Substitutions in a minibinder against an EAL domain-containing protein

The target is an EAL domain-containing protein from Betaproteobacteria.

Target sequence: MNHDSLHFFGQRVLVPATGEVLYTELLARSAQVPDIARFVREAEAMGAIAAVDVHCLKLALRLLRSDANIRVGVNMSPHTPMLEPETLRVVIGAFEPYPDRLFVEIGGAALAGAEDRLLDCVNAFRYVKARIVLDGFLDGSNTLGRAQRLRPEYLKVSYVEQRSREYLEQGIKFAGRASAELIAVGVETPATAGWLTQLGVTLQQGWLHHRPELIAG

Starting binder sequence: MKLKKYSEIITDMFKAFAKMFRMIAKYKPKNSGSLSEVKKEFKEFNKKFTKSLMKDDFDPEKFKKELKNIMKKFEKEIKKESKKKKKKK

Here is the predicted structure of the unmutated complex.
């Protein structure tokens, strides 16, 4: 247990019935950062999240270069395109050799009137054939409206063990309206996995399917 | 490229933010002036540090020192505000 750095874990998004992996999400972990979500909110509030996001993108780039078969997901704050547009554009361009292997999970932070900058960024990622995921769909600012504007390939619904059936059925309905596939996150029990599959939610992530593993990097 | 050194700076940023928000909760400064000044300094720090991620010639000790200096300024200002509140009573 060192003072020195974040470590990165991978957690697979997959189809439980076949074990087919859609991508591996990069998760930052540290004993010194026990609440990563709180850190992200704090960095967003201080206007400092862009350094974190750019760093994670560069780590993803290194992974894609070193492993020809991996498909990697990174988290990105919707604030980062506003904070460091030119640096981000350069980093996005570096993914051109790796079509269909980068997934970008857009966080649900609010943007006071800056949705056009986010859309431009999403379009830049699409130009290099990255896929877009809205994380925390229906939580915070990742609403149906944002989904219809950005047209992500995937929508993540989190804490599925703790959501009502009505909430999940709404998520499925809205994913259809956005022409996106739903990913159920936080799947912890076989009963929930089975129920989600019966409803047509075949992409799942959670401790039941794969516990985060350290990624050599 | 020395991604491990970048991760160390990011960890130091987390520690700084956590301490800063704890102090804000403890001292409850009356206005946002001190936070606004610190926020501006962190934005400039973030801009410099983010650009350095695109180059492999950055000096990590320089960024660690700058971060410490930002925090020293903040701690000084928030304690100053606390002493002002004490004198009013």
């Amino acid at each position: 247990m060192n003072h020195d750095s974040l470590h990165f874990f991978g957690q697979r998004v997959l189809v439980p019935a076949t074990g087919e992996v859609l991508y591996t999400e990069l998760l930052a972990r540290s004993a010194q950062v026990p609440d990563i979500a709180r850190f992200v909110r704090e960095a967003e509030a201080m206007g400092a999240i862009a350094a974190v996001d750019v760093h994670c993108l560069k780590l993803a780039l290194r992974l894609l270069r070193s492993d020809a078969n991996i498909r990697v997901g990174v988290n990105m704050s919707p604030h980062t395109p506003m904070l460091e547009p030119e640096t981000l554009r350069v980093v996005i361009g570096a993914f051109e050799p790796y079509p269909d292997r980068l997934f970008v999970e857009i966080g649900g932070a609010a943007l006071a009137g800056a949705e056009d900058r986010l859309l431009d960024c999403v379009n830049a990622f699409r130009y290099v054939k990255a896929r877009i995921v809205l994380d925390g769909f229906l939580d915070g600012s990742n609403t149906l409206g944002r989904a219809q504007r950005l047209r992500p390939e995937y929508l993540k619904v989190s804490y599925v063990e703790q959501r009502s059936r009505e909430y999940l059925e709404q998520g499925i309905k809205f994913a259809g309206r956005a022409s996106a596939e739903l990913i159920a996150v936080g799947v912890e029990t076989p009963a929930t996995a089975g129920w989600l599959t019966q409803l047509g939610v075949t992409l799942q992530q959670g401790w039941l399917h794969h516990r985060p593993e350290l990624i050599a990097g | 490229m020395k991604l491990k050194k970048y991760s160390e700076i990011i960890t130091d940023m987390f520690k700084a933010f956590a301490k800063m928000f704890r102090m804000i909760a403890k001292y409850k400064p009356k206005n946002s002036g001190s936070l606004s000044e610190v926020k501006k300094e962190f934005k400039e720090f973030n801009k410099k540090f983010t650009k350095s991620l695109m180059k492999d010639d950055f000096d990590p000790e320089k960024f660690k020192k700058e971060l410490k200096n930002i925090m020293k300024k903040f701690e000084k200002e928030i304690k100053k505000e606390s002493k002002k509140k004490k004198k009013k009573k």

All structures and changes in binding described here are computed predictions, not measurements.

The first mutant changes tyrosine 6 to phenylalanine and phenylalanine 17 to leucine, both in the binder's first helix. Tyr6 only grazes the target's His55, while Phe17 lies against target Phe39, Ala43, Met46 and Ala48. The pair is predicted to weaken binding greatly relative to the starting design, and no reliable pose emerges. Leucine may underfill that hydrophobic patch, but the effect cannot be separated from losing the tyrosine hydroxyl.

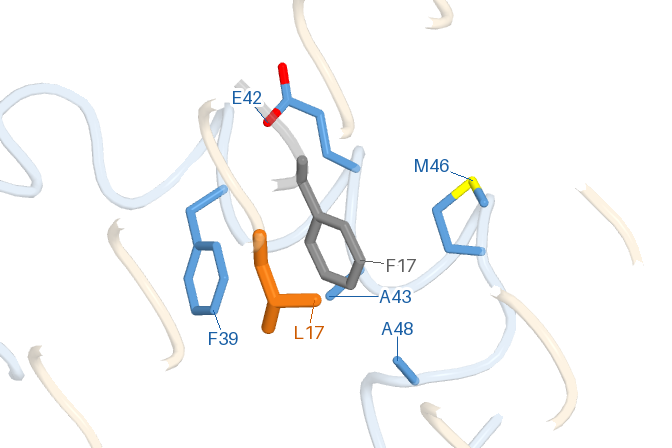
Phenylalanine 17 to leucine beside target Phe39, Ala43, Met46 and Ala48, with the old side chain gray, the new one orange and target residues blue. In every panel, a dashed line is a polar contact in that particular model; some don't hold up in repeat predictions, and the text doesn't count them.

The next mutant combines tyrosine 6 to asparagine with asparagine 46 to isoleucine. Tyr6 has its light contact with target His55, and Asn46, in the second helix, rests on target Ala48. Predicted binding is much weaker, and the binder cannot be placed with confidence. Removing a ring or swapping a small amide for a branched hydrocarbon could each be responsible.

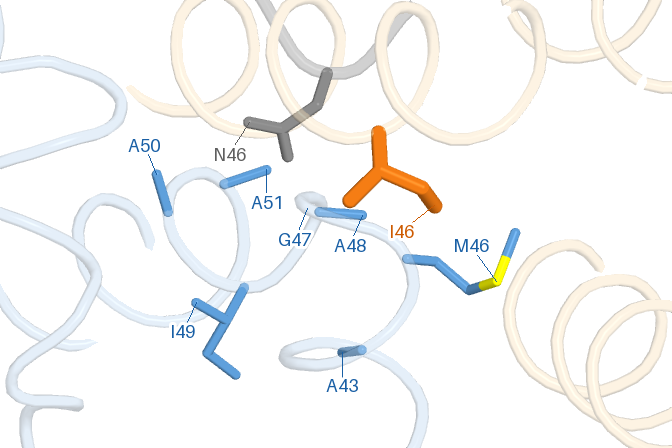
Asparagine 46 to isoleucine near target Met46, Gly47 and Ala48.

Lysine 30 to tyrosine alters a binder loop residue that has no lasting contact with the target. This is predicted to leave binding about the same. Tyr30 also stays clear of the target, which probably explains the indifference, although binder Phe14 picks up target Val52. The starting design remains the running best.

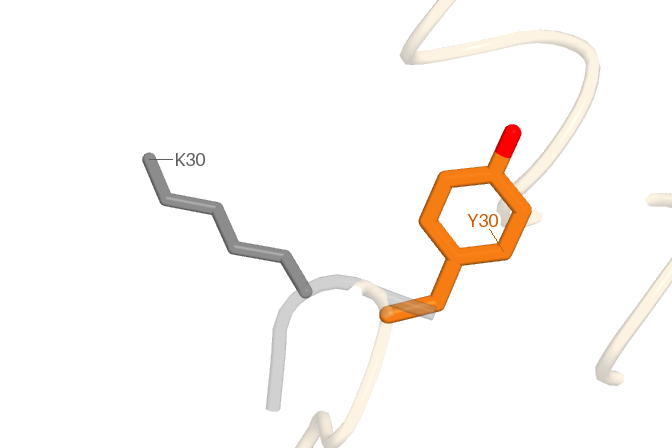
Lysine 30 to tyrosine, with no target residue near enough to draw.

Phenylalanine 17 to tryptophan comes together with lysine 47 to asparagine. Phe17 covers the target's patch around Phe39 and Met46, and Lys47, in the second helix, leans on target Glu84. The mutant is predicted to weaken binding sharply and has no dependable pose. The larger ring may not fit the patch, and asparagine gives up a positive charge next to an acid, so either substitution could hurt.

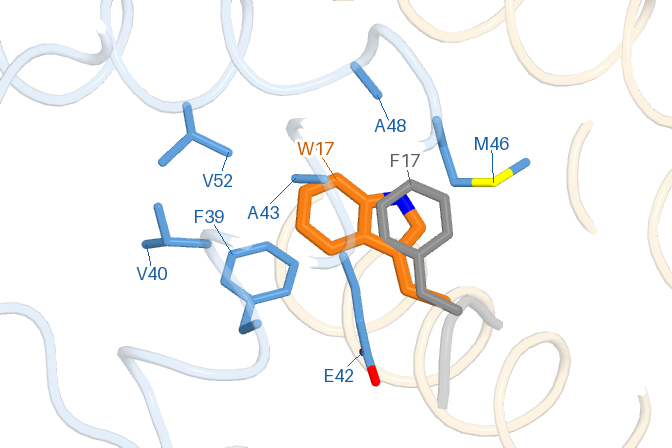
Phenylalanine 17 to tryptophan among target Phe39, Ala43, Met46 and Ala48.

Another mutant has serine 7 to valine and lysine 39 to glutamine. In the first helix, Ser7 hydrogen bonds to target His55. In the second, Lys39 hydrogen bonds to the backbone of target Ala45 and lies along Met46. Together the substitutions are predicted to weaken binding severely, leaving the arrangement of the complex uncertain. Valine has no hydroxyl and glutamine has less reach than lysine, so both hydrogen bonds may suffer.

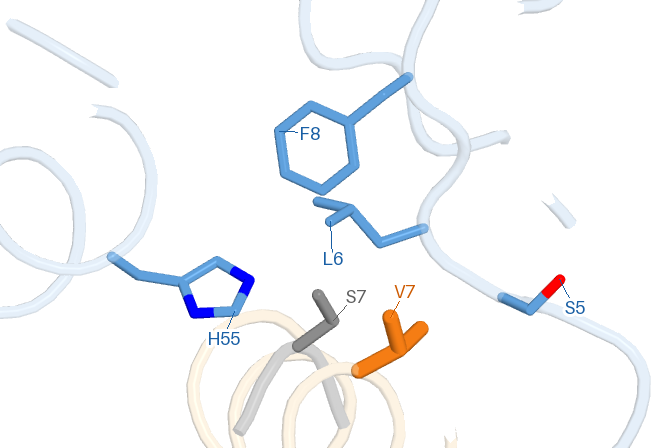
Serine 7 to valine near target Leu6 and His55.

Methionine 13 to aspartate and phenylalanine 14 to tyrosine change neighbors in the first helix. Met13 brushes target Phe39 and Ala48, and Phe14 sits against target Val33 and Phe39. The prediction is far weaker binding, with no trustworthy pose. Both substitutions bring polar groups to a hydrophobic surface, where shedding water is probably costly, though their shares of the loss are unknown.

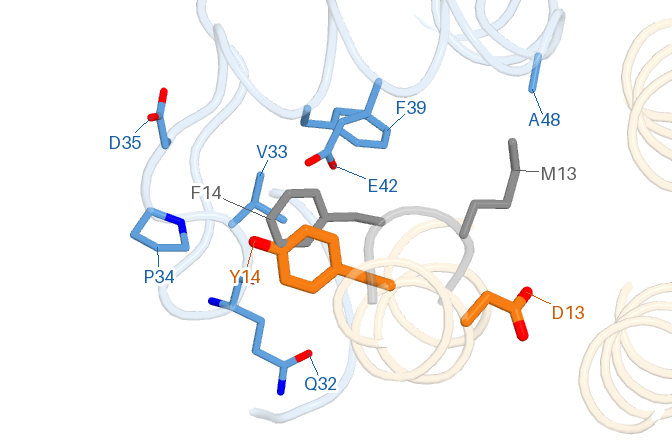
Phenylalanine 14 to tyrosine and methionine 13 to aspartate, with target Val33, Phe39 and Ala48.

Lysine 51 to glutamate reverses a charge in the second helix, where Lys51 just reaches target Glu84 and Thr87. Predicted binding is essentially unchanged, so the running best stays. Glu51 lies against target Glu84 despite their like charges, perhaps because water softens the repulsion. Other contacts reshuffle too: binder Phe21 gains target Arg38, for example, while binder Ser7 loses its hydrogen bond to His55.

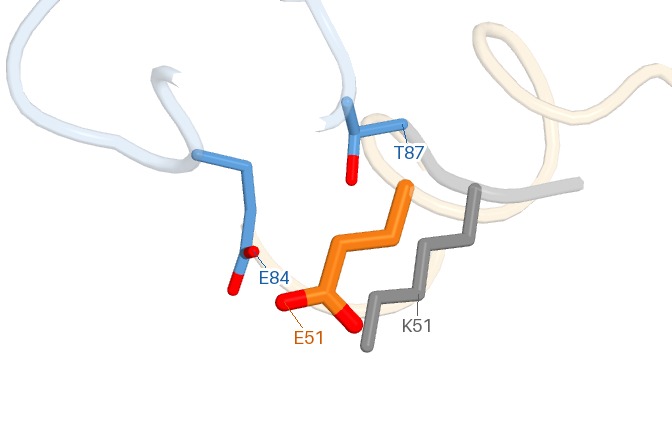
Lysine 51 to glutamate beside target Glu84 and Thr87.

Asparagine 46 to glutamine lengthens the binder side chain that rests on target Ala48. This single substitution is predicted to weaken binding greatly, and the model finds no convincing placement. Since the amide is retained, size is the likely issue. The target surface here may leave little room, which would also fit the earlier mutant containing isoleucine.

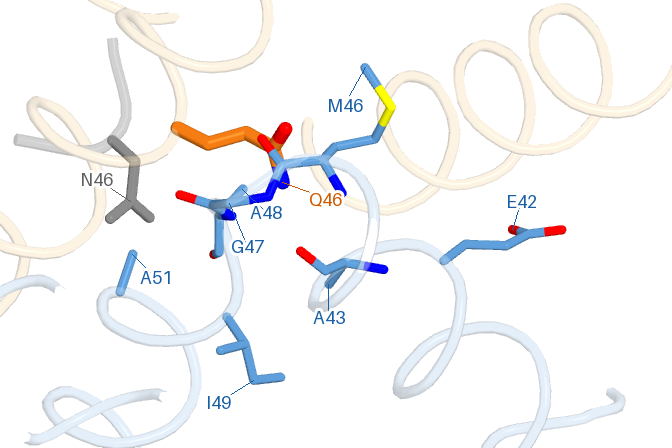
Asparagine 46 to glutamine near target Met46, Gly47, Ala48 and Ala51.

Lysine 39 to histidine replaces the binder residue that runs along target Met46 to the backbone of Ala45. A large loss of binding is predicted, with the pose left unresolved. Like the glutamine tried here, histidine is shorter than lysine and largely uncharged. That suggests this site, near the end of a target helix, prefers a long, flexible side chain with a positive tip.

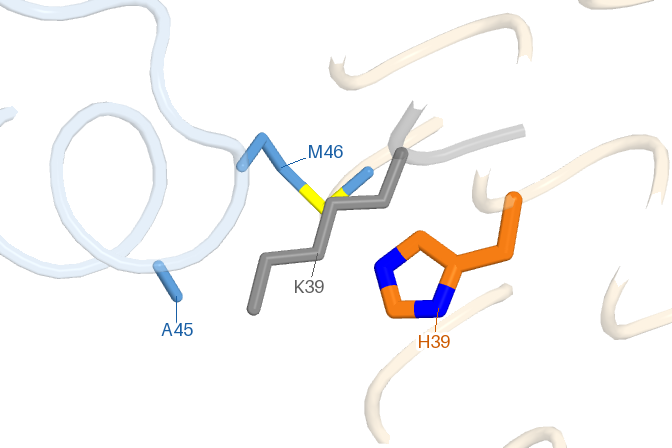
Lysine 39 to histidine next to target Ala45 and Met46.

Leucine 53 to methionine is at the end of the second helix. Leu53 contacts target Ala51, Val54 and His55, and its backbone hydrogen bonds to target Lys58. The substitution is predicted to strengthen binding, and this mutant becomes the running best. Met53 keeps all those interactions and also nestles against Lys58. Its longer, unbranched side chain probably follows the target helix far enough to meet the hydrocarbon part of that lysine.

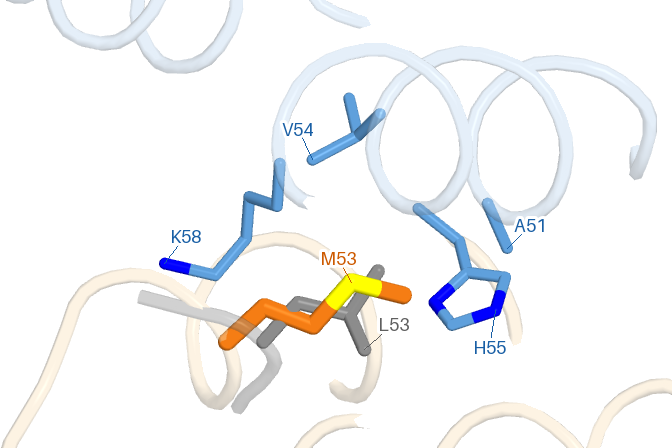
Leucine 53 to methionine against target Ala51, Val54, His55 and Lys58.

With Met53 carried forward, the next mutant adds phenylalanine 42 to methionine and lysine 51 to asparagine, both in the second helix. Phe42 touches target Met46, and Lys51 skims target Glu84 and Thr87. The pair is predicted to make little difference to binding and is not kept. Met42 still meets target Met46 and Asn51 hydrogen bonds to Thr87, while binder Thr50 no longer rests against Ala51. A flexible hydrophobic chain seems able to replace the ring here, although opposing effects could be cancelling.

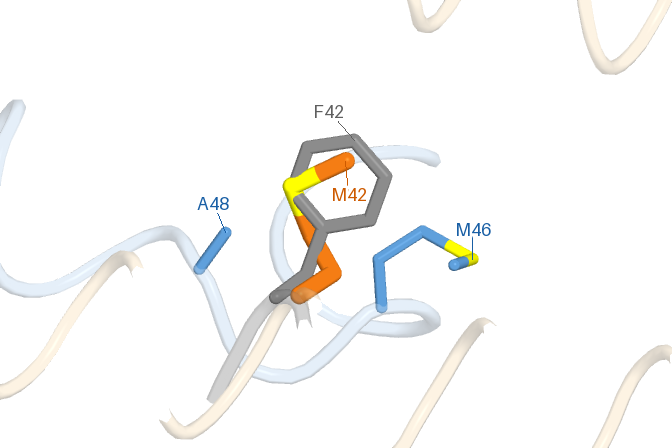
Phenylalanine 42 to methionine near target Met46 and Ala48.

Leucine 3 to glutamine is paired with threonine 50 to tyrosine. In the running best, Leu3 in the first helix contacts target Leu59 and Arg62, and Thr50 in the second fits against target Ala51, Val54 and Glu84. This mutant is predicted to weaken binding drastically and yields no credible pose. Tyrosine may be too bulky for threonine's niche, and glutamine is a poorer partner for a leucine, but neither is tested alone.

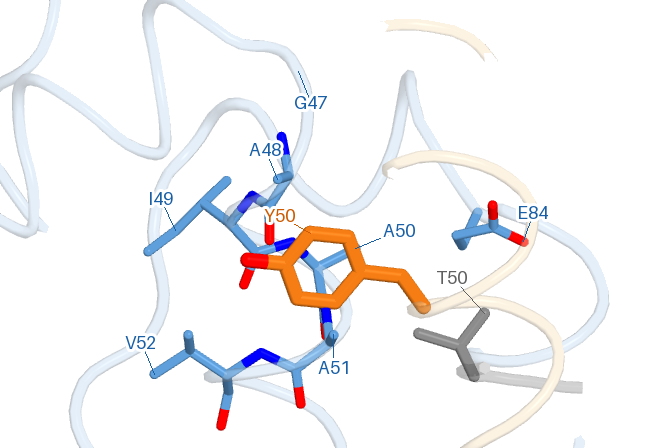
Threonine 50 to tyrosine near target Ala50, Ala51 and Glu84.

Phenylalanine 17 to leucine now appears as the only substitution in the running best, removing the ring that meets target Phe39, Ala43, Met46 and Ala48. It is predicted to weaken binding by a wide margin, with no well-defined complex. With the surrounding binder residues unchanged, leucine probably cannot cover the patch as the ring does.

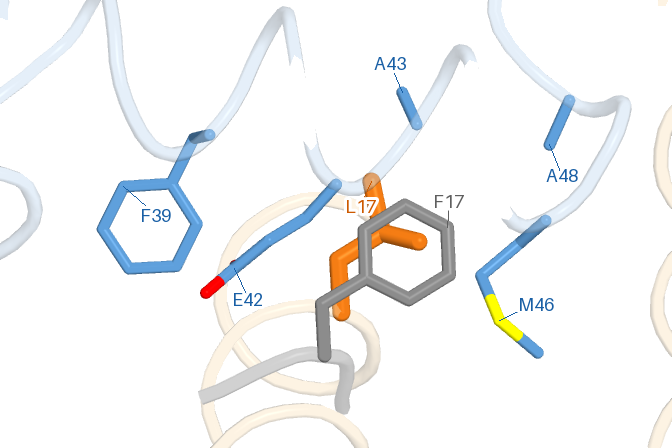
Phenylalanine 17 to leucine facing target Phe39, Ala43, Met46 and Ala48.

Phenylalanine 17 to methionine puts a flexible chain in place of the same ring, over target Phe39, Ala43, Met46 and Ala48. Predicted binding again falls steeply, and the pose is in doubt. Leucine, methionine and tryptophan are all hydrophobic, so in this arrangement of the helix the patch appears to select for shape as well.

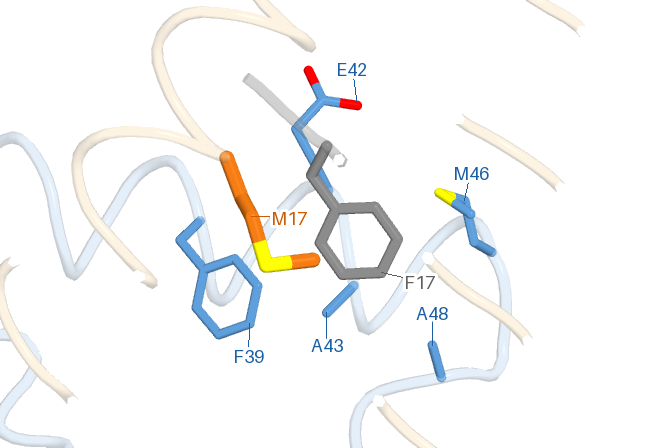
Phenylalanine 17 to methionine with target Phe39, Ala43, Met46 and Ala48.

Valine 38 to aspartate and phenylalanine 42 to valine lie a turn apart in the second helix. Val38 lightly touches target Met46, and Phe42 presses against it. The combination is predicted to weaken binding heavily, and no clear docking position is found. Valine may be too short to do what phenylalanine or methionine does at 42, while aspartate puts a charge beside a hydrophobic contact. Either could also unsettle the binder's helix.

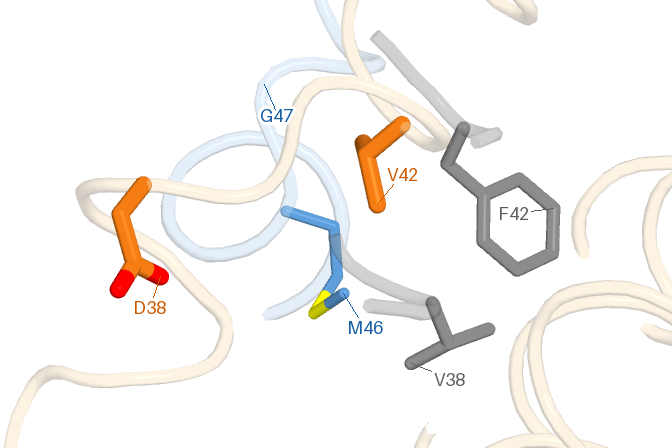
Phenylalanine 42 to valine and valine 38 to aspartate near target Met46 and Gly47.

Phenylalanine 14 to leucine is combined with threonine 50 to lysine. In the running best, Phe14 sits among target Leu6, Val33, Phe39 and Val52, and Thr50 meets target Ala51, Val54 and Glu84. Much weaker binding is predicted, without a reliable pose. Leucine may leave the hydrophobic pocket partly empty, and lysine, like tyrosine, may crowd position 50 even with an acid nearby. The pairing hides which matters more.

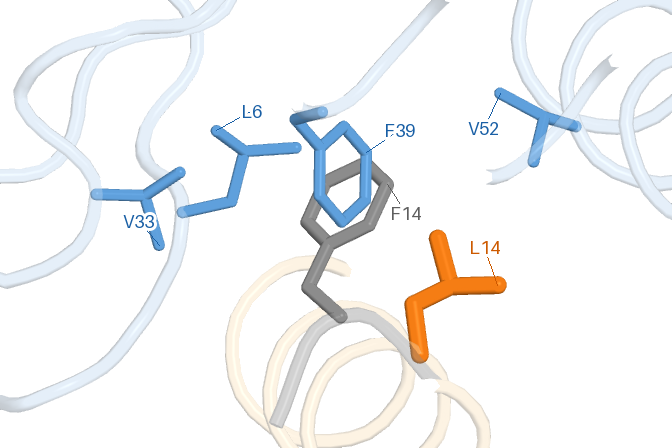
Phenylalanine 14 to leucine among target Leu6, Val33, Phe39 and Val52.

The next mutant joins phenylalanine 17 to leucine with phenylalanine 21 to leucine, one turn along the first helix. Phe17 contacts target Phe39, Ala43, Met46 and Ala48, and Phe21 contacts target Glu42 and Met46. These substitutions are predicted to strengthen binding greatly, making this the running best.

The binder shifts on the target. Leu21 takes over the patch that Phe17 occupied, and Leu17 retains only Ala48. Binder Phe14 gains target Ala51 and His55, and binder Ile24 reaches target Met46. Meanwhile binder Leu3 leaves Arg62, Ile10 leaves Val52, and Ser7 loses its hydrogen bond to His55. The two smaller side chains probably let the helix settle into a different, better-fitting position. Leu17 alone is predicted to be harmful, so the benefit depends on Leu21, but whether Leu21 would suffice alone is untested.

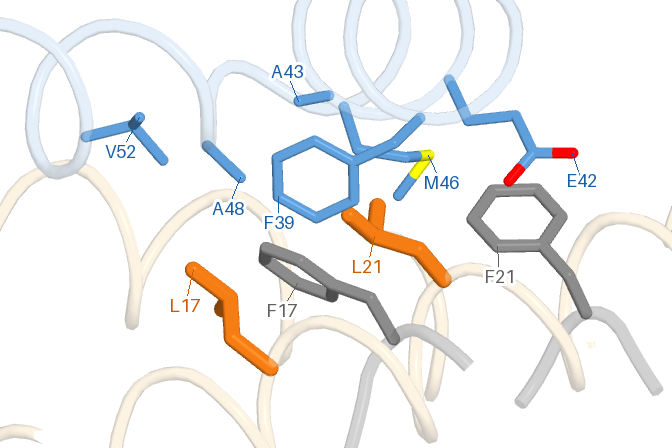
Phenylalanine 21 to leucine and phenylalanine 17 to leucine, with target Phe39, Ala43, Met46 and Ala48.

Lysine 4 to glutamate is made on this running best, near the start of the first helix, where Lys4 has no persistent target contact. It is predicted to weaken binding substantially and is dropped. Glu4 forms a salt bridge with target Arg62, and the binder moves again. Binder Leu3 returns to Arg62 and Ser7 to His55, while Phe14 loses target Ala51 and His55, and Lys15 loses target Asp4. The salt bridge may draw the helix back toward its earlier position, which suits the two leucines poorly.

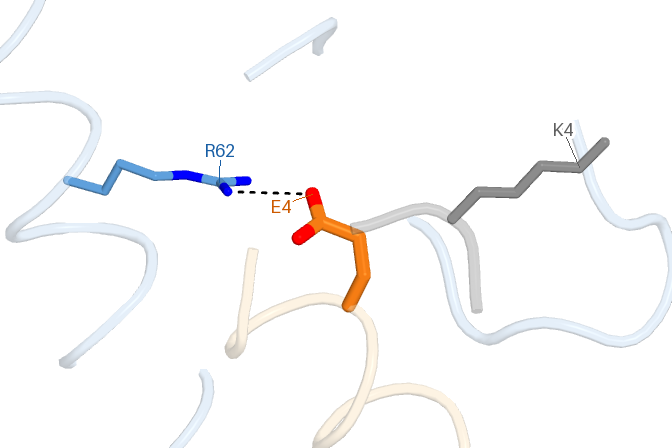
Lysine 4 to glutamate beside target Arg62.

The best design overall therefore carries leucine 53 to methionine, phenylalanine 17 to leucine and phenylalanine 21 to leucine. It is predicted to bind far more strongly than the starting design, with a confidently modelled interface.

Final binder sequence: MKLKKYSEIITDMFKALAKMLRMIAKYKPKNSGSLSEVKKEFKEFNKKFTKSMMKDDFDPEKFKKELKNIMKKFEKEIKKESKKKKKKK

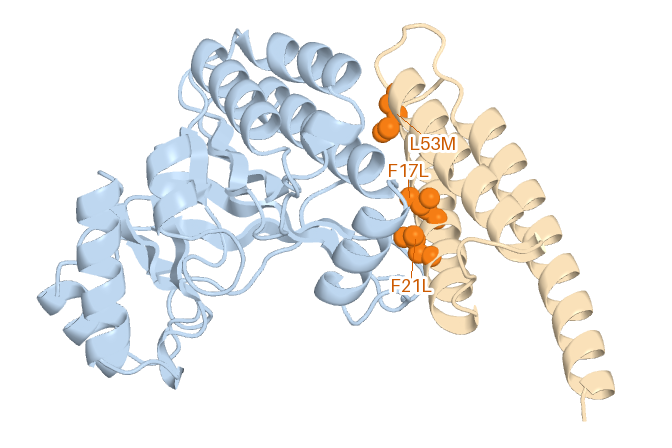
The final complex, with the target pale blue, the binder pale orange and the side chains that differ from the start as orange spheres.

For this target, the predictions favor a binder that covers two neighboring, mostly hydrophobic surfaces. The patch of target Phe39, Ala43, Met46 and Ala48 takes binder Leu21 with Leu17 beside it, while binder Ile24, Lys39 and Phe42 surround target Met46. The target helix from Ala51 to Lys58 takes an aromatic ring at binder position 14, a small side chain at 50 and a long, flexible hydrophobic one at 53, with binder Met54 extending to target Val90 and Val91. Polar contacts complete the interface: binder Tyr6 hydrogen bonds to target Lys58, and binder Lys15, Asn46 and Thr50 bond to the target's backbone.

Judging by substitutions made before the pose shifted, the predictions favor keeping lysine at binder position 39 and the compact asparagine at 46, while 30 and 51 are more forgiving. Paired substitutions suggest, less firmly, avoiding bulk at 50, a short side chain at 42 and acids at 13 or 38. The predictions also argue against shrinking position 17 alone, and against an acid at position 4, whose salt bridge comes at the apparent cost of the better-fitting pose.